The target was a DUF4288 domain-containing protein from Rhizobiaceae.

Target sequence: MQTAPTLTLYTYTTAANLGEARWNDRDRADQFFEDVESAKRDLLEVRDEIAEDDETGPTAICLERIETIPMTEAAILALLNDGVGAIVHRYEIIETIDVT

Starting binder sequence: KEEKDEEEKEIKFRIAIYIAEFLLDQMEELIKIVQNTDDKEEKIEILKQIRELLKILSKVLSSVNDKSHSIIKSLRRKFRKIILYVEYLESQVQ

Structure prediction before any mutation:
């Protein structure tokens, strides 16, 4: 049994930009949520705002789940120095939500 | 001193909100320009400008102590909306 906990985190992105490789860019300003309900609620609010716009925009948004490596001191340093991608153990798409 | 400190916090909070709203308005206008521009190189340049503004906005929102405030939550949601538009538009230019 590991002494440090793993975390399950949630986020979302466009269907055009899927994949954990996007977190190799340390400058990304993603927001992560601690539970799926919070992430989905925020996603739906953003979806509704996009749907009200006149501009052509994203047509689908994907809800994502991330399981981390054990959050040791080394993992925390990797997160701070290298970004979220460094601590991702498992990545999956939970749901795809159409904007229209 | 405590009353003065609280006034400084309120002023900083209001300034952060003003700056965040200004940046969001600017980025929304830039998105409209990208949508109405035919020139690929111009689109790329404008999208880079939006990315720079997003970095500034991220810092402004992170500077706010009361992150649970309803106004801050709303601004962060608009921030995420802009990111989704930018990612979409970048994929269309490729």
């Amino acid at each position: 049994m590991q002494t440090a906990p793993t975390l399950t985190l949630y986020t979302y992105t466009t269907a055009a930009n899927l994949g954990e490789a996007r977190w190799n860019d340390r400058d990304r300003a993603d927001q992560f949520f601690e539970d799926v309900e919070s992430a989905k609620r925020d996603l739906l609010e953003v979806r509704d705002e996009i749907a009200e716009d006149d501009e052509t925009g994203p047509t689908a948004i994907c809800l994502e789940r991330i399981e981390t490596i054990p959050m040791t001191e080394a993992a925390i340093l990797a997160l701070l120095n290298d970004g979220v991608g460094a601590i991702v153990h498992r990545y999956e798409i939970i749901e795809t939500i159409d904007v229209t | 001193k405590e009353e003065k400190d609280e006034e400084e916090k309120e002023i900083k909070f209001r300034i952060a909100i003003y700056i965040a709203e200004f940046l969001l308005d600017q980025m929304e206008e830039l998105i409209k320009i990208v949508q109405n521009t035919d020139d690929k190189e111009e689109k790329i340049e404008i999208l880079k400008q939006i990315r720079e503004l997003l970095k500034i906005l991220s810092k402004v929102l992170s500077s706010v102590n009361d992150k649970s405030h309803s106004i801050i939550k709303s601004l962060r949601r608009k921030f995420r909306k802009i990111i989704l538009y930018v990612e979409y538009l970048e994929s269309q230019v490729q």

All structures and effects on binding below were computed, so they are plausible estimates rather than measurements.

## Variant 1: position 85

Changing tyrosine 85 to serine was predicted to weaken binding greatly relative to the starting binder, which remained the template, the design on which each variant was built. Tyr85, in the binder's third helix, had rested against target Ile50, Asp53, Gly57 and Pro58 and hydrogen-bonded to Asp53. With serine, no reliable complex emerged. Serine retained a hydroxyl but probably lacked the reach and bulk to replace the ring.

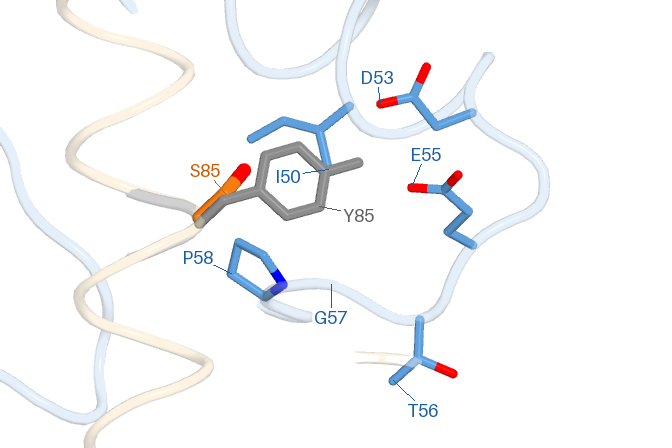
Tyrosine 85 to serine near target Ile50, Asp53 and Pro58, with the old side chain gray, the new one orange and target residues blue. Here and below, any dashes link polar atoms that lie close in one sampled model; the text follows the consensus of the predictions, so the two can differ.

## Variant 2: positions 77 and 81

Arginine 77 to lysine with lysine 81 to methionine brought a loss in predicted affinity. Both third-helix positions faced an acidic target helix. Arg77 had formed salt bridges with target Glu45 and Glu49, whereas lysine kept only the first. Met81 gave up the salt bridge to target Asp53 and the contact with Val46. Weaker charge pairing was a plausible cause, though neither substitution was tested alone.

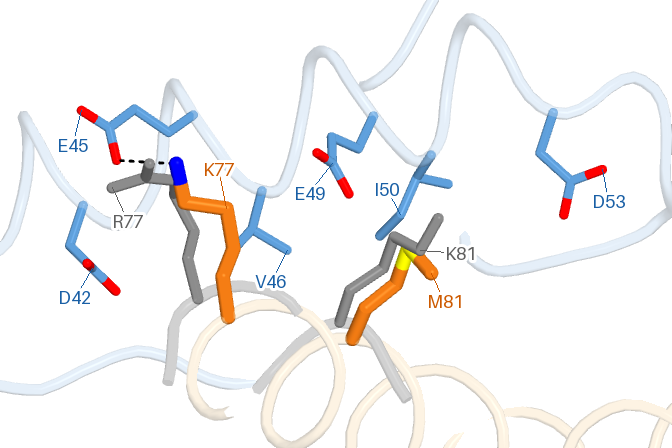
Arginine 77 to lysine and lysine 81 to methionine beside target Glu45, Glu49 and Asp53.

## Variant 3: positions 18 and 79

The binder bearing tyrosine 18 to phenylalanine and phenylalanine 79 to leucine performed like the template in the predictions and was not carried forward. Position 18, in the first helix, had no lasting target contact with either side chain. Leu79 lost the contact that phenylalanine had made with target Ala29, which suggested that this contact contributed little.

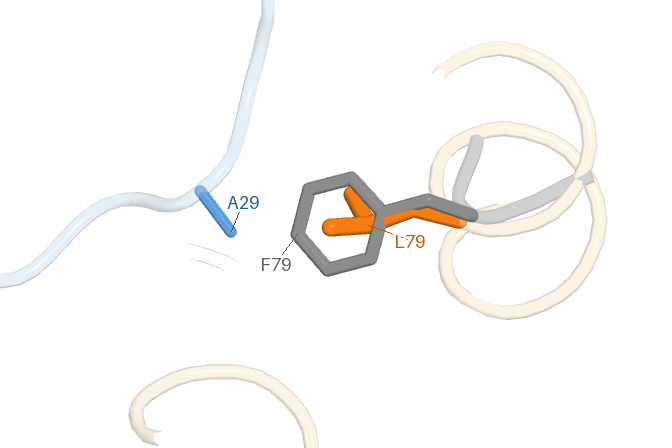
Phenylalanine 79 to leucine near target Ala29.

## Variant 4: positions 77 and 88

Arginine 77 to proline with tyrosine 88 to asparagine was computed to be negative for binding. Pro77 touched target Glu45 and Glu49 but could form no salt bridges, and proline tends to disturb helices. Tyr88 had covered the target loop of Thr56, Gly57 and Pro58, while asparagine reached only Pro58. Either change could have been responsible.

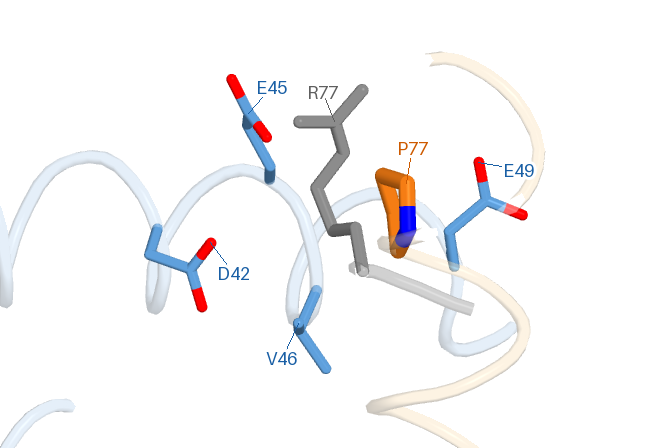
Arginine 77 to proline beside target Glu45, Val46 and Glu49.

## Variant 5: position 85

The tyrosine 85 to valine variant was dropped, as it was expected to bind worse. Valine only grazed target Ile50 and Pro58 and could not hydrogen-bond to Asp53. A small nonpolar side chain apparently filled too little of the space between the target's helix and the loop that followed it.

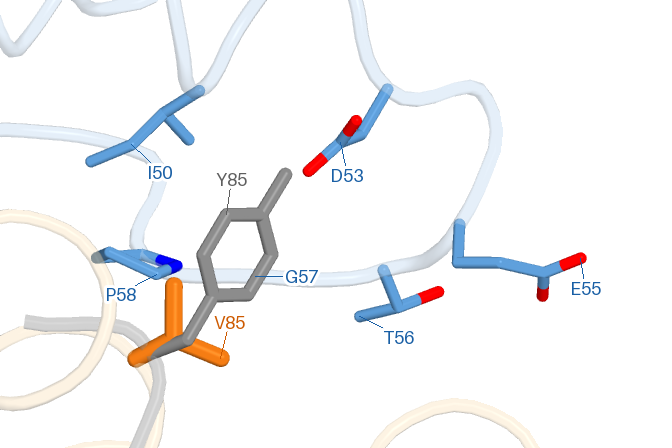
Tyrosine 85 to valine near target Ile50, Asp53 and Pro58.

## Variant 6: positions 76 and 85

Arginine 76 to glutamine with tyrosine 85 to methionine lowered predicted affinity. Arg76 had only brushed target Gln31, and glutamine made no lasting contact. Met85 reached target Ile50, Gly57 and Pro58 but lost Asp53 entirely. That loss seemed the likelier cause, since a flexible nonpolar chain could replace only part of tyrosine's role.

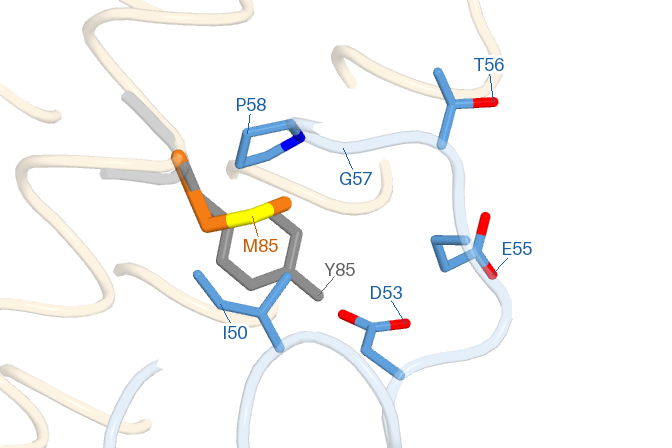
Tyrosine 85 to methionine among target Ile50, Asp53, Gly57 and Pro58.

## Variant 7: positions 35 and 87

The binder bearing glutamine 35 to arginine and glutamate 87 to aspartate outperformed the template in the predictions and replaced it. Arg35, in the first helix, kept the hydrogen bond to the backbone of target Thr56 and added a salt bridge to Glu55. Asp87 preserved hydrogen bonds to target Thr13 and Asn17 and a salt bridge to Arg28, while its shorter chain no longer lay close to the like-charged Asp30.

Binder Arg80 also switched its salt bridge from target Asp42 to Asp30. Better charge matching probably helped, but the credit could not be divided between the substitutions.

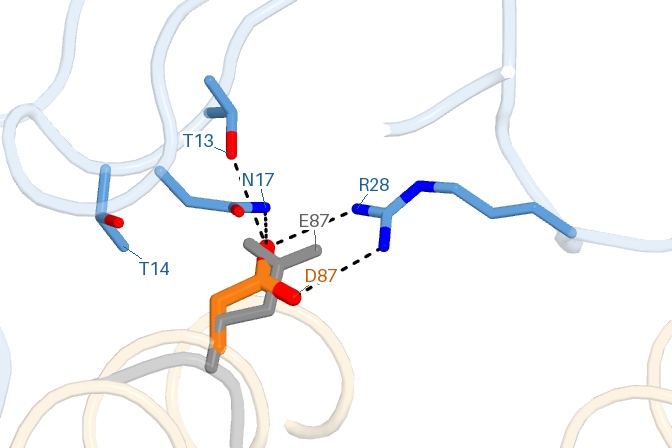
Glutamate 87 to aspartate beside target Thr13, Asn17 and Arg28.

## Variant 8: positions 77 and 80

Arginine 77 to isoleucine with arginine 80 to threonine was computed to be positive for binding, and this variant became the template. Ile77 gave up two salt bridges and lay against target Glu45 and Val46. Thr80 lost the salt bridge to target Asp30 and the hydrogen bond to the Tyr12 backbone, and instead nestled against Tyr12 and Val46. Binder Lys81 gained a salt bridge to target Glu49.

Together, the compact side chains may have covered the nonpolar patch around target Val46 better than the arginines had. Exposed salt bridges often contribute little, because water competes for both partners.

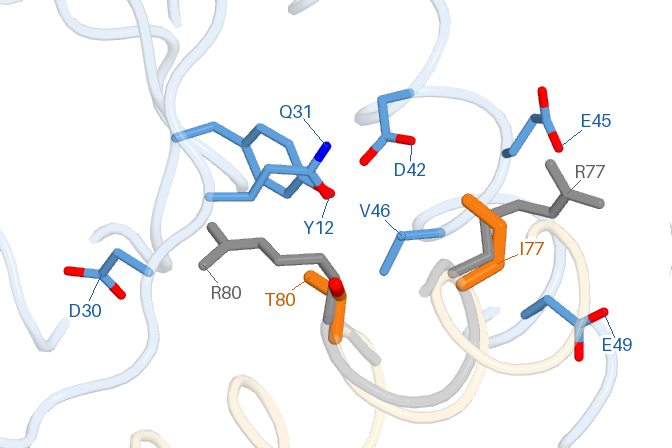
Arginine 77 to isoleucine and arginine 80 to threonine near target Tyr12, Glu45 and Val46.

## Variant 9: positions 76 and 85

The variant with arginine 76 to tyrosine and tyrosine 85 to phenylalanine was set aside for weaker predicted binding. Position 76 still only skimmed target Gln31. Phe85 touched the same target residues as tyrosine but lacked the hydrogen bond to Asp53, and binder Lys81 lost its salt bridge to target Glu49. This suggested that the hydroxyl mattered, although the second substitution prevented a clean test.

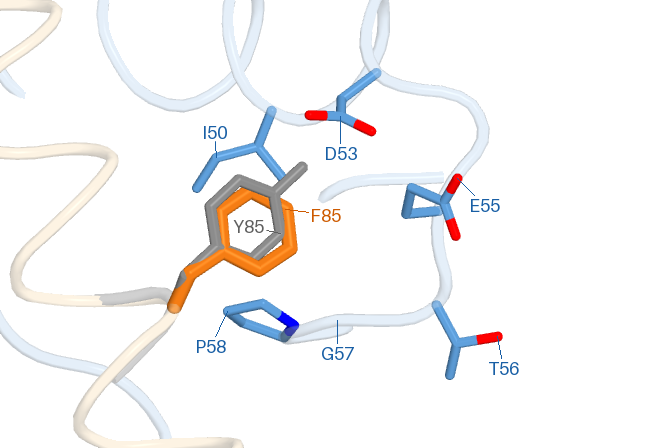
Tyrosine 85 to phenylalanine beside target Ile50, Asp53 and Pro58.

## Variant 10: positions 80 and 88

Threonine 80 to valine with tyrosine 88 to tryptophan left predicted affinity about level, so the template stood. Val80 kept the contacts with target Tyr12 and Val46, and Trp88 those with Thr56, Gly57 and Pro58. Compact shape at 80 and a broad ring at 88 seemed to matter more than either original hydroxyl.

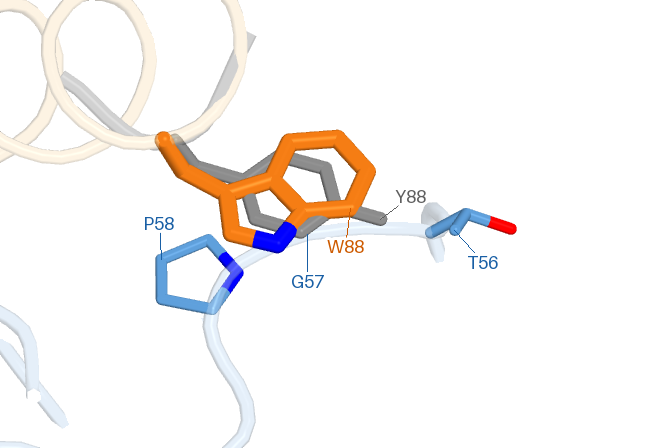
Tyrosine 88 to tryptophan over target Thr56, Gly57 and Pro58.

## Variant 11: positions 35 and 78

The binder bearing arginine 35 to glutamate and lysine 78 to glutamate fell far below the template in predicted binding. Arg35 had hydrogen-bonded to the backbone of target Thr56, and Lys78 had lightly touched Glu49. The variant could not be placed on the target with confidence. Two charge reversals near the target's acidic Glu49 and Glu55 probably introduced repulsion.

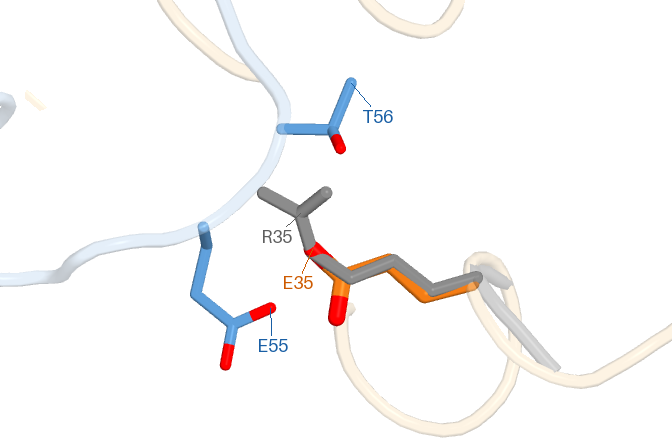
Arginine 35 to glutamate near target Glu55 and Thr56, with the variant laid onto the template's pose.

## Variant 12: position 79

Phenylalanine 79 to methionine was computed to be flat for binding and was not adopted. Methionine preserved the contact with target Ala29, and a new salt bridge between binder Lys73 and target Glu45 brought no evident benefit. As with leucine, position 79 appeared not to need a ring.

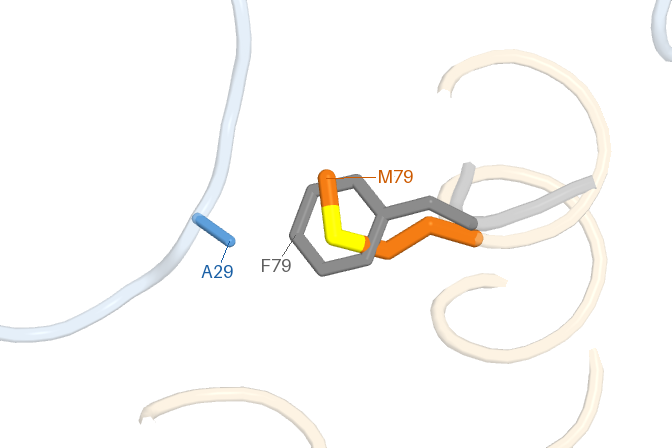
Phenylalanine 79 to methionine beside target Ala29.

## Variant 13: positions 6 and 26

The variant with glutamate 6 to aspartate and glutamine 26 to glutamate offered neither gain nor loss in predicted binding, and the template stayed. Both first-helix positions lacked persistent target contacts before and after, which probably explained why the added negative charge was tolerated.

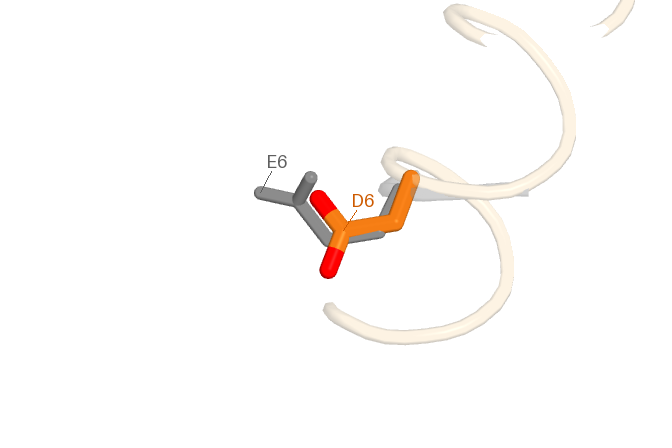
Glutamate 6 to aspartate, with no target residue close enough to be drawn.

## Variant 14: positions 79 and 84

Phenylalanine 79 to tyrosine with leucine 84 to valine caused a large loss in predicted affinity. Tyr79 hydrogen-bonded to the backbone of target Ala29. Leu84 had sat among target Tyr12, Thr13, Thr14, Ile50 and Ile61, whereas valine kept only Thr14 and Ile50 and picked up Pro58. Since position 79 had tolerated other changes, underfilling this largely hydrophobic pocket was the likelier cause.

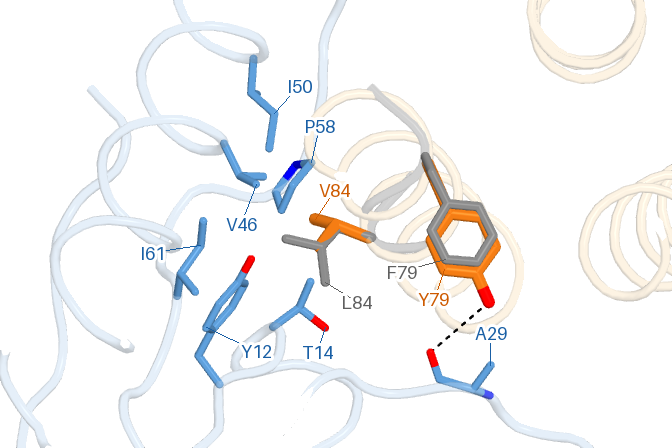
Phenylalanine 79 to tyrosine and leucine 84 to valine near target Tyr12, Ala29, Ile50 and Ile61.

## Variant 15: positions 87 and 88

The binder bearing aspartate 87 to glutamine and tyrosine 88 to serine was predicted to underperform the template by a wide margin. Neutral Gln87 hydrogen-bonded to target Thr13 and Thr14 but lost the Arg28 salt bridge and the Asn17 hydrogen bond. Ser88, like asparagine earlier, touched only Pro58 of the target loop. Binder Arg35 also lost its hydrogen bond to that loop. The new hydrogen bonds apparently could not offset these combined losses.

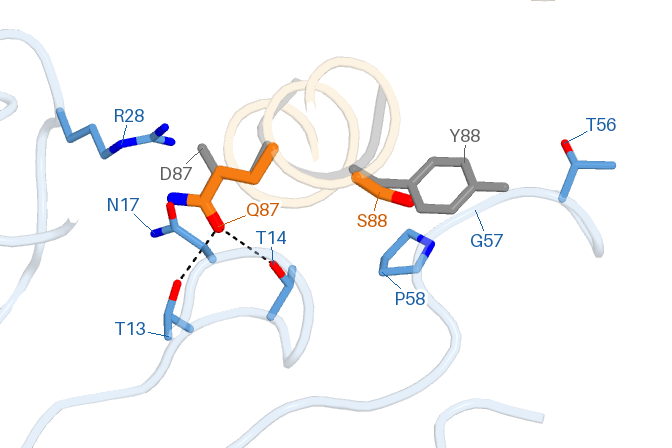
Aspartate 87 to glutamine and tyrosine 88 to serine near target Asn17, Arg28, Thr56 and Pro58.

## Variant 16: positions 35 and 84

Arginine 35 to histidine with leucine 84 to lysine was computed to be strongly negative for binding. No dependable bound arrangement was found, so new contacts could not be read. Lysine would have placed a charge in the pocket lined by target Ile50 and Ile61, a costly burial, and the shorter histidine may not have reached the backbone of target Thr56.

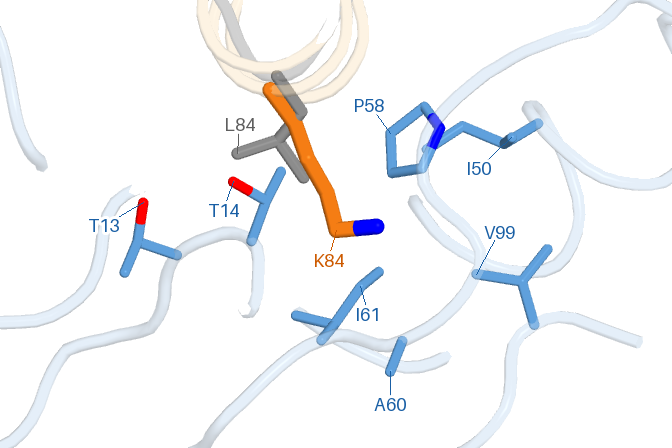
Leucine 84 to lysine near target Thr14, Ile50 and Ile61, with the variant laid onto the template's pose.

## Variant 17: positions 76 and 85

The variant with arginine 76 to alanine and tyrosine 85 to tryptophan was expected to bind worse and was discarded. Ala76 lost a marginal contact with target Gln31. Trp85 still hydrogen-bonded to target Asp53, but lay along the loop from Glu55 to Pro58 and left Ile50. Binder Arg35 and Tyr88 both lost interactions with target Thr56, so the larger ring may have crowded them. The hydrogen bond alone was apparently insufficient.

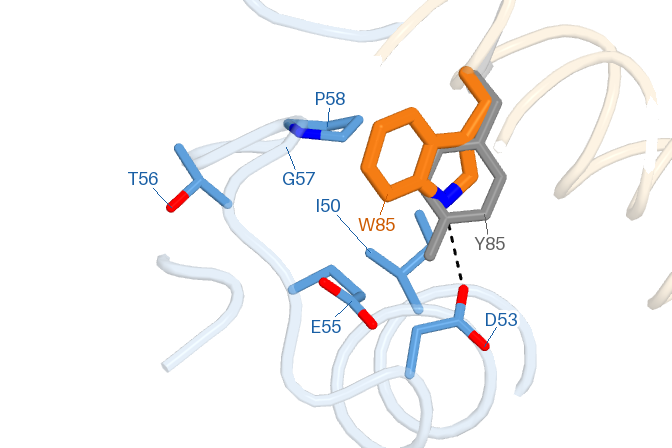
Tyrosine 85 to tryptophan near target Ile50, Asp53, Thr56 and Pro58.

## Variant 18: position 84

Leucine 84 to phenylalanine gave a gain in predicted affinity and was carried into the template. The ring retained all of leucine's target contacts and also reached Val46, although binder Asp87 lost its hydrogen bond to target Asn17. As a lone substitution, it could be credited with the gain, probably through fuller occupation of the pocket that valine had underfilled.

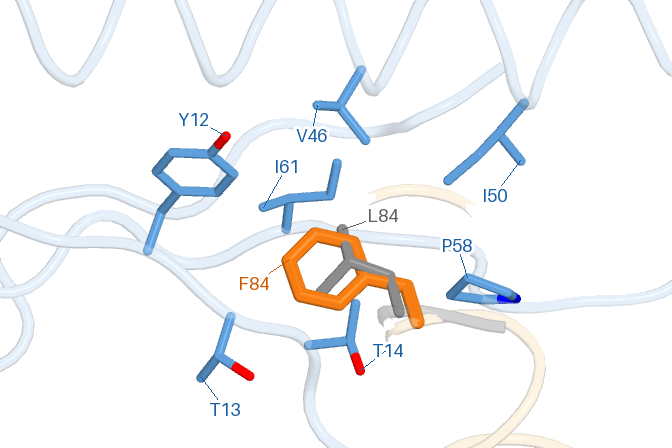
Leucine 84 to phenylalanine among target Tyr12, Val46, Ile50 and Ile61.

## Variant 19: position 77

The binder bearing isoleucine 77 to histidine did far worse than the template in the predictions. Histidine kept the contacts with target Glu45 and Val46 and added hydrogen bonds to Asp42 and Glu45, while binder Lys81 lost its salt bridge to target Glu49. The contacts did not explain so large a loss.

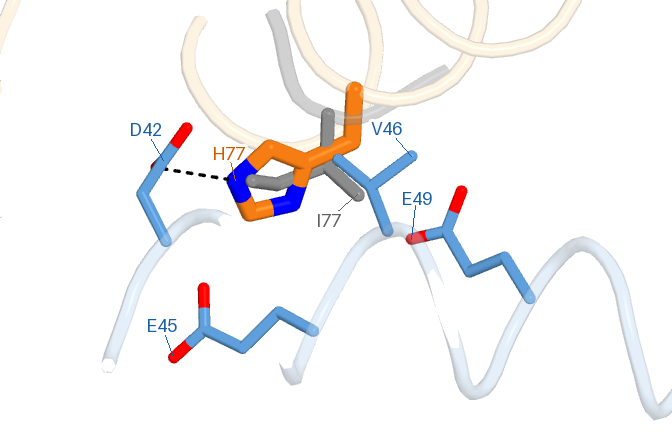
Isoleucine 77 to histidine beside target Asp42, Glu45 and Val46.

## What the predictions favored

Variant 18 was the best design overall, with a confidently modelled interface and far better predicted binding than the start. It carried the substitutions that introduced Arg35, Ile77, Thr80, Phe84 and Asp87.

Final binder sequence: KEEKDEEEKEIKFRIAIYIAEFLLDQMEELIKIVRNTDDKEEKIEILKQIRELLKILSKVLSSVNDKSHSIIKSLRIKFTKIIFYVDYLESQVQ

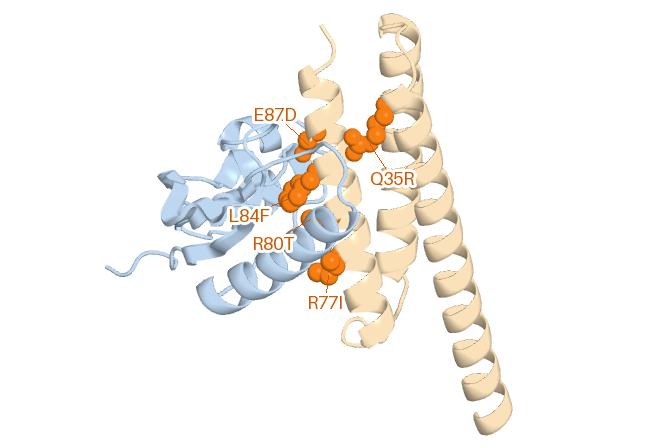
The whole final complex, with the target pale blue, the binder pale orange and the side chains that differ from the start as orange spheres.

The binder's third helix carried most of the interface. The predictions favored a large hydrophobic residue at 84, best of all phenylalanine, in the pocket formed by target Tyr12, Val46, Ile50 and Ile61. At 85 they favored tyrosine, the only residue tried that both contacted target Ile50 and hydrogen-bonded to Asp53. Tyrosine or tryptophan at 88 suited the target loop from Thr56 to Pro58, and isoleucine at 77 paired with threonine or valine at 80 suited the patch around target Val46.

Around this core, the favored designs had Lys81 pairing with target Glu49 and Asp53, Asp87 pairing with target Arg28, and Arg35 reaching the backbone of target Thr56. Binder position 79 accepted several nonpolar side chains.

The predictions argued against histidine at 77 and any replacement tried at 85. With less certainty, because the substitutions came in pairs, they also disfavored small or charged residues at 84, small ones at 88, loss of charge at 81 or 87, and acidic residues at 35 and 78, facing the target's acidic surface.